Side-chain substitutions in a minibinder against a redoxin domain-containing protein

The starting design was an 89-residue helical minibinder, set against a proline-rich surface of a redoxin domain-containing protein. Everything said here about structure and binding comes from computed predictions, not from measurement.

Target sequence: MKRWVLFLSSVLLMQWAAAQNIQKPEPPYKRFPSVPPIQLQQLDSSMLTKDKLKKQPLILMFFSPTCDHCQHQIEEMVKNMDKLSQYQIVLASYSPKEEMEDFYKDYKLANYSNIKMGRDIKYLLPPFYDIRNLPYLALYNKKGDLITTFEGNVKVAKLLEALK

Starting binder sequence: VSEEEREKIKDLLYYIYVYNSPQWKRFLRRELGIDDDDDDDDDDGGGGLSRYRRLRRESKEELREFFRKYPDALKDPELRKLFLEIQAQ

Folding the sequences together gives this model.
């Protein structure tokens, strides 16, 4: 039977596969592997922006105050803060201010000078990382270049290894 | 264009890129139950939906104003590439 039919089918399948790959967009953070232009409203209403970050490795964590996995992640990080104190930790959420205040108080986050927390009032971070599960952690080196991401809980030892 | 101004333009283009991305539409549907398929500039819709459309519109207006003020900004290869990528969305 017709060999040109097999050629046409193969060409169409390759074109279909190429179209599928071209039309499957990657998340913005992969296109832009630098610290994103965050605008996080802190509890005192001041804005935390990218230009206010130190030239230190960054742990950016997107969370919800009422998320059990997020609570456990913060507990583990706080328990190991002696190992994390040289890194800046930025906690971001779009949850209501009152829930953010309760979380900040309950985990005594004011005790840690390397922790900052704010509300992502422009909704940048969830679509930027295409966040599907919480907590979401993105790690950046002191130059602001992406090292890696973790979706879901991650052990502090693994954070420390990635930040070296 | 100064280095500081270039960074401001790049940050603005990041927001516009995100607000025109499929991930933005998925976020709106999944987290807020909003269908944002409207491609025109009629953003005066009601309540909570208009806030999200306003973010997109305001970002585009700010970008337009910035290029009016700095017409040579697109001579920067990085800014030009990003601008063309946004237009391709």

The binder's first helix lay across target P28, F32, P37 and L124, presenting Y14, Y15, Y17 and V18. Its second helix covered target P27, Y123, P126 and P127 with Q23, W24 and F27, and reached the charged D130 and R132. The third helix leaned on target Y123, and the fourth met target R31 and F32.

The first variant combined Y15F, V18F and P22R. The predicted outcome was a large loss of binding, and the binder could no longer be placed reliably on the target. Binder Y15 had hydrogen-bonded to the backbone of target P37, V18 had nestled among target P28, L124 and P127, and P22 had rested against target P25. Phenylalanine lacks tyrosine's hydroxyl and may have crowded the valine's site, but no single substitution could be blamed.

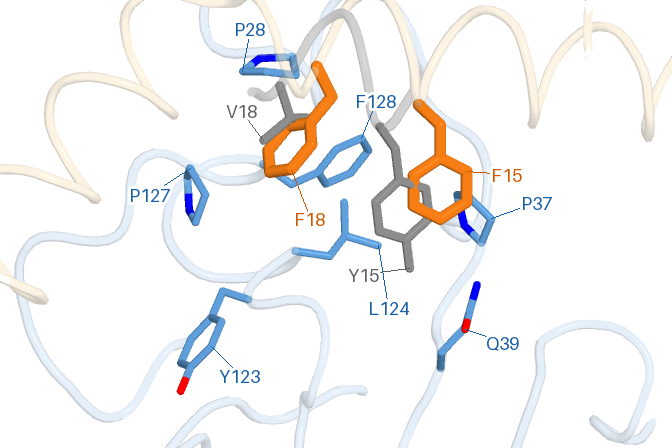
Y15F and V18F near target P28, P37, L124 and P127, with old side chains in gray, new ones in orange and target residues in blue. Only one of the repeated predictions is pictured each time, with dashes for its possible hydrogen bonds; the text follows the consensus of the predictions, so the two can differ.

Under V18D alone, the predicted affinity moved sharply downward, again with no dependable binding arrangement. Valine had suited the nonpolar surface of target P28, L124 and P127. Aspartate there would probably have had to shed water with no partner for its charge.

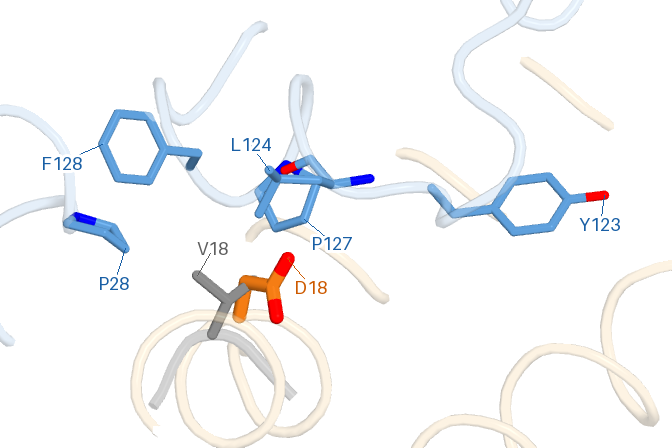
V18D beside target P28, L124 and P127.

On the matter of D11P, modelled binding was essentially unaffected. Proline kept the aspartate's contact with target P37 but gave up its salt bridge to target K50, while binder R51 gained a hydrogen bond to the backbone of target I121. The salt bridge appeared dispensable, and the starting design remained the best design so far.

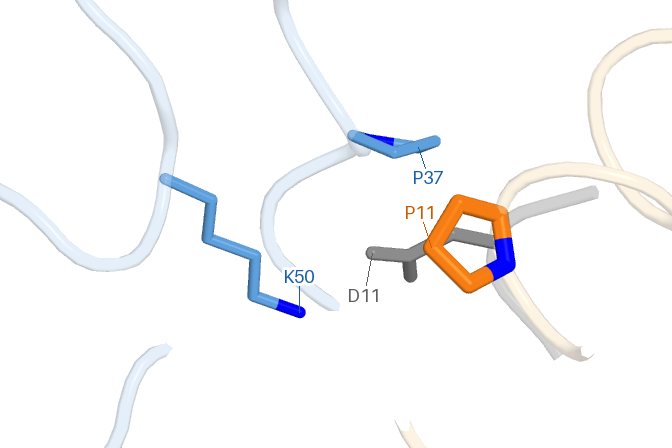
D11P with target P37 and K50.

Binding under V18T, Q23N and E31Y together was predicted to be severely impaired. Threonine kept the valine's neighbors and added target F128, but brought a hydroxyl into nonpolar surroundings. The shorter N23 lost target P27, P28 and P127, retaining only D130. Y31 made new backbone hydrogen bonds along target I131 to N133, while binder F27 and Y52 lost target Y94 and Y123, respectively. The new bonds apparently did not make up for the rest, though the substitutions could not be judged separately.

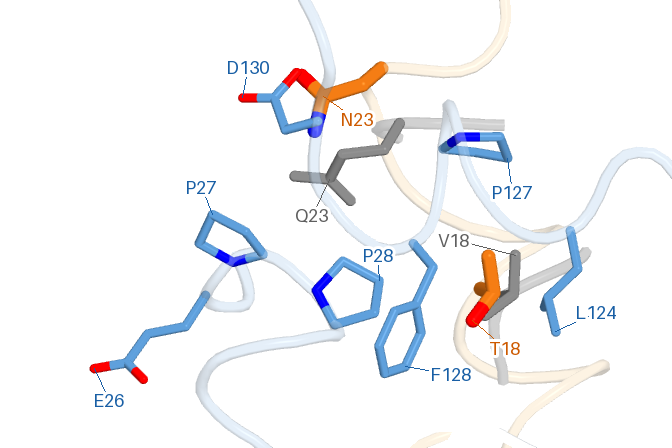
Q23N and V18T near target P27, P28, L124, P127 and D130.

The outcome of L55A was a predicted gain in binding. Leucine on the third helix had touched target Y123, whereas alanine touched both K122 and Y123, and binder E58 formed a salt bridge with K122. The smaller side chain probably let the helix settle closer to the target. This variant became the best design so far.

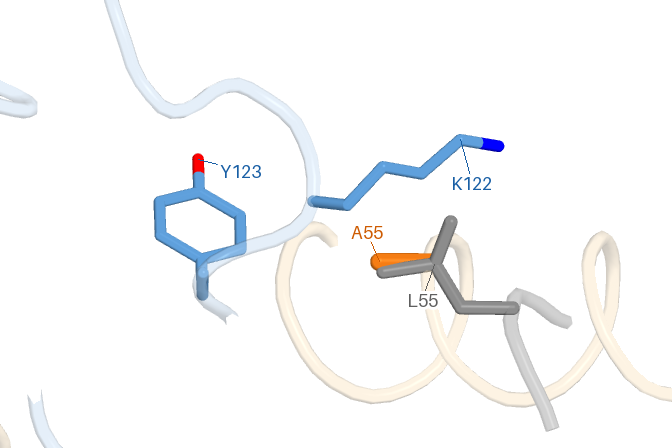
L55A against target K122 and Y123.

Under D11L, the computed affinity fell steeply. Leucine kept target P37, added Q39 and lost the salt bridge to K50, while binder Y15 gained a hydrogen bond to Q39. Since proline had lost the same salt bridge without penalty, the contacts did not explain this result.

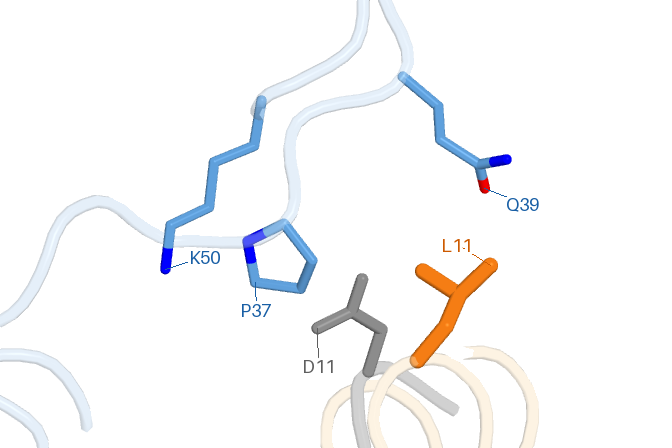
D11L with target P37, Q39 and K50.

With R26E, predicted binding suffered greatly. Arginine had formed a salt bridge with target D130, despite lying near the like-charged R132. Glutamate only grazed R132, and on the third helix binder R51 and Y52 lost target Y123 while A55 lost K122. Placing a negative charge near D130 plausibly turned attraction into repulsion and disturbed the wider fit.

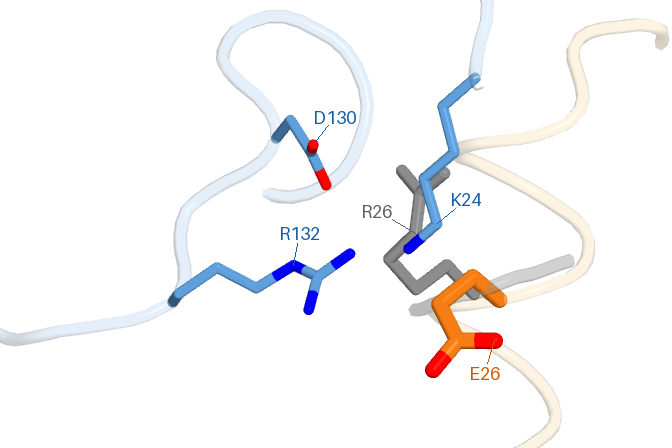
R26E near target K24, D130 and R132.

Binding under Q23Y was predicted to be preserved. Tyrosine kept the glutamine's hydrogen bond to the backbone of target P25 and its contacts with P27, P28, P127 and D130, and spread further over P25 and E26. Binder E62 replaced E58 as the partner of target K122. The broader contact brought no clear benefit, and the L55A design remained the best design so far.

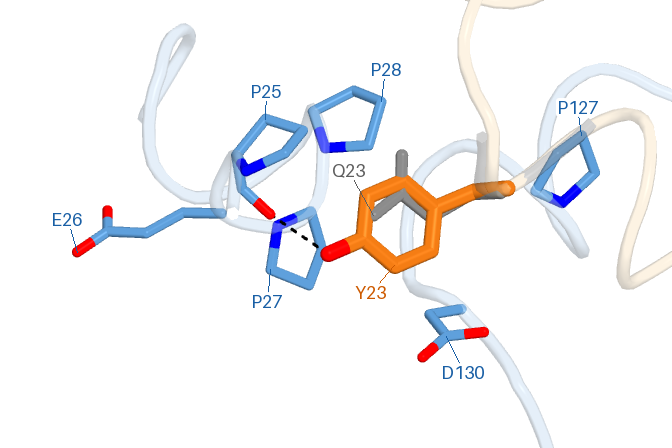
Q23Y along target P25 to P28, with P127 and D130.

The outcome of Y14E, Q23H and R51A was a predicted loss of binding. E14 still met target F32 and P37, but put a charge on a nonpolar patch. H23 hydrogen-bonded to the backbone of target P25 and E26 while losing D130. A51 no longer reached target Y123, and binder Y52, A55 and E58 also lost contacts with Y123 or K122. Either the misplaced charge or the loosened third helix could have contributed.

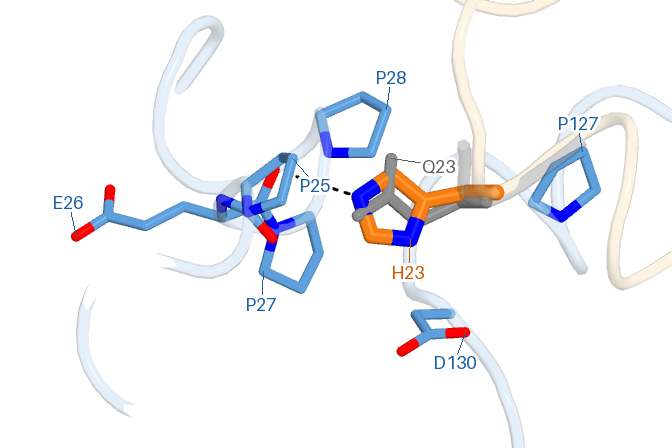
Q23H near target P25, E26, P27, P28 and P127.

Under Y14I, Q23Y and F66A, the modelled affinity moved upward. Isoleucine kept a nonpolar contact with target F32 and P37. Y23 extended along target K24 to P28 and also met P127 and D130, and binder R51 hydrogen-bonded to target Y123. Position 66 made no lasting contact with the target before or after. Because Q23Y alone had been neutral, the gain seemed to need at least one of its companions. All three were carried into the new best design so far.

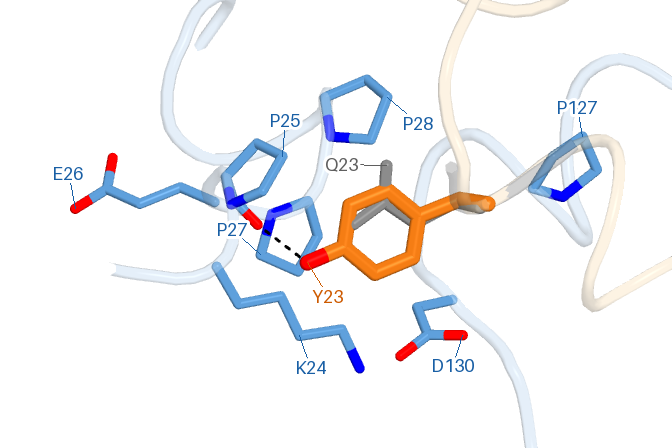
Q23Y along target K24 to P28, with P127 and D130.

When Y23R, R26K and E31P were combined, predicted binding suffered. R23 formed a salt bridge with target D130 but gave up most of the tyrosine's contact with the proline-rich stretch. K26 lost the arginine's bridge to D130 and sat near the like-charged R132. P31 lost the hydrogen bond to target Y94 and may also have strained the second helix, whose F27 lost target Y123. The cost could not be divided among them.

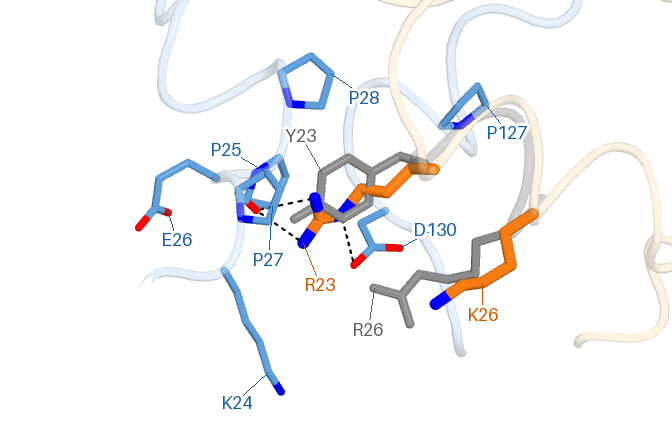
Y23R and R26K near target K24, P25, P27 and D130.

Binding under S21A was predicted to be impaired. Both residues only brushed target P28, although binder Y23 lost target P127 and A55 lost target Y123. Position 21 lay in the loop just before the second helix, where a serine hydroxyl can cap the helix's exposed backbone amides. Alanine cannot, so the effect may have arisen within the binder.

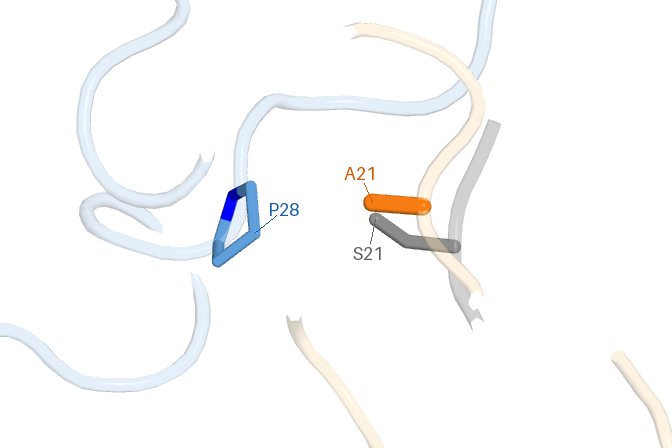
S21A beside target P28.

The outcome of Y15I, Y19L and A55P was a large predicted loss of binding. I15 retained target P37 and L124 but lost the tyrosine's hydrogen bonds to P37 and Q39. L19 lost the hydrogen bond to the backbone of target K122 and made no lasting contact. P55, a likely helix breaker, scarcely reached K122, and binder R51 let go of target Y123. Much of the hold on K122 and Y123 was thus lost at once.

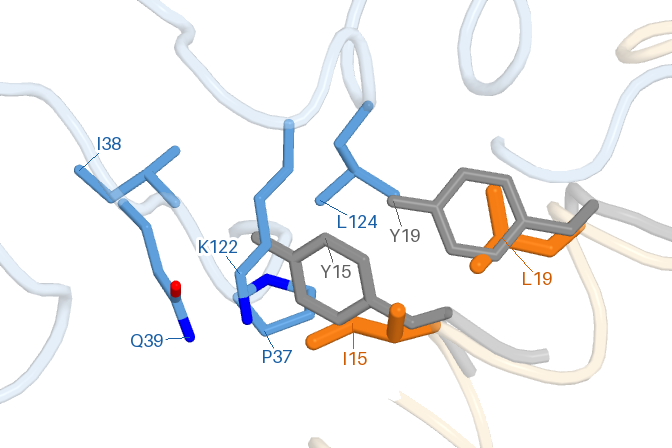
Y15I and Y19L near target P37, Q39, K122 and L124.

Under W24Y, the predicted affinity did not move appreciably. Tryptophan had spanned target Y123 and P127, while tyrosine touched only P127. The smaller aromatic ring apparently sufficed, perhaps because other binder residues still covered Y123. The substitution was not retained.

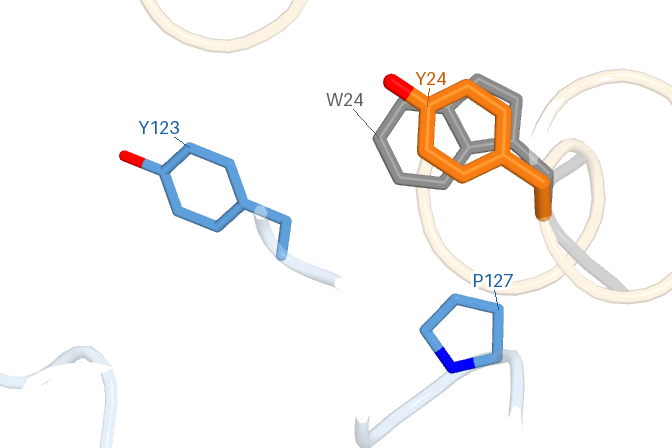
W24Y with target Y123 and P127.

As for L84E, computed binding was unaffected. Neither leucine nor glutamate at this fourth-helix position made steady contact with the target, which probably explained the tolerance for a charge. The best design so far stood unchanged.

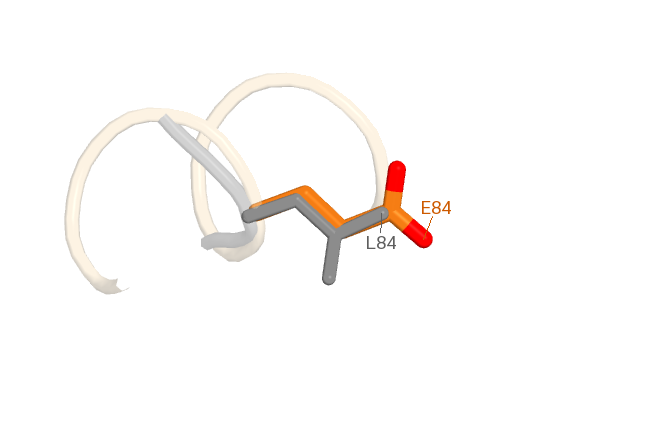
L84E, with no target residue close enough to be drawn.

Binding under Y15T was predicted to be preserved. Threonine made only glancing contact with target P37 and L124 and lost the tyrosine's hydrogen bonds, while binder V18 picked up target F128. Y15 therefore seemed less important than its contacts suggested. This cast suspicion on the companions of Y15F and Y15I in the earlier variants, although neither of those substitutions was tested alone. Tyrosine was kept.

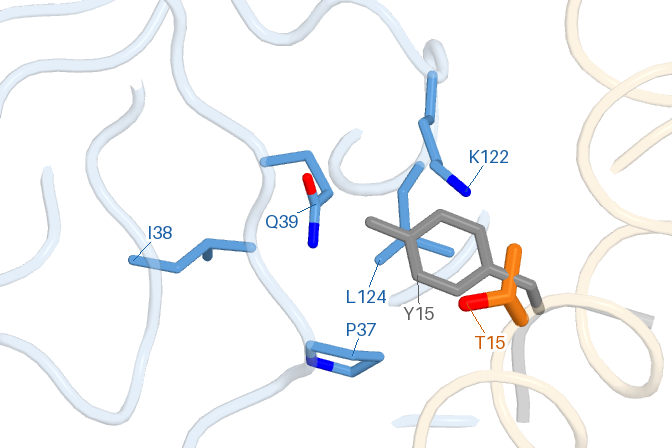
Y15T near target P37, Q39, K122 and L124.

The outcome of D11E, Y17F and S21D was no real change in predicted binding, and they were not adopted. E11 kept target P37 without the K50 salt bridge, F17 kept target F32 but lost P28, and D21 skimmed target P25. Binder Y23 and A55 lost the same contacts as under S21A, so those losses were unlikely to explain that earlier decline. Aspartate can cap a helix as serine does, which was consistent with a structural role for position 21.

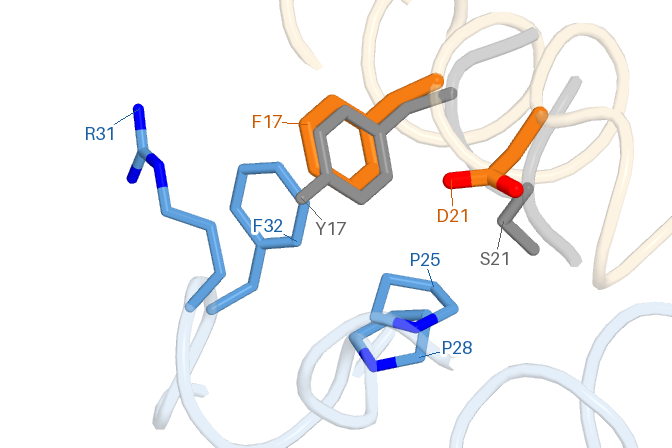
Y17F and S21D near target P25, P28, R31 and F32.

The best design overall carried Y14I, Q23Y, L55A and F66A. It had a confidently modelled interface and was predicted to bind far better than the starting design.

Final binder sequence: VSEEEREKIKDLLIYIYVYNSPYWKRFLRRELGIDDDDDDDDDDGGGGLSRYRRARRESKEELREAFRKYPDALKDPELRKLFLEIQAQ

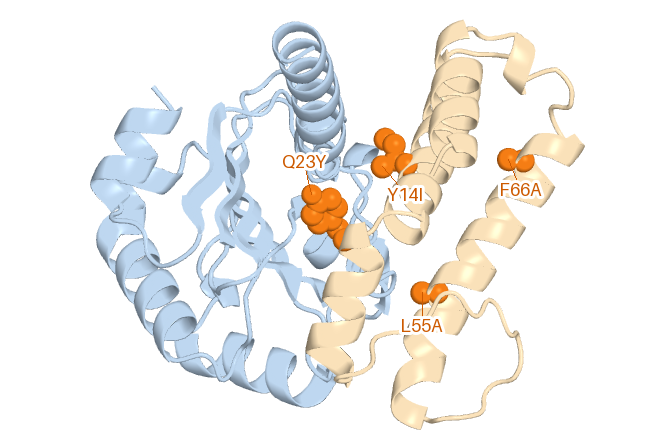
The whole final complex, with the target in pale blue, the binder in pale orange and side chains that differ from the start as orange spheres.

Taken together, the predictions favored nonpolar cover for the target's prolines and their neighbors. Valine suited binder position 18, against target P28, L124 and P127, and a nonpolar residue suited position 14, against F32 and P37. Tyrosine or glutamine served at position 23, and either tryptophan or tyrosine at position 24. The predictions also favored arginine at 26, paired with target D130, a small alanine at 55, against target K122 and Y123, and a residue able to cap a helix at 21. Y19, E31 and R51 supplied hydrogen bonds to target K122, Y94 and Y123, but were replaced only in combinations, so their individual worth remained uncertain.

The clearest things to avoid, by the same predictions, were a negative charge at 18 or 26, leucine at 11 and alanine at 21. Prolines at 31 and 55 were suspect but never isolated. The salt bridge to target K50 and the hydrogen bonds of binder Y15 appeared dispensable, and extra contacts alone did not ensure better predicted binding.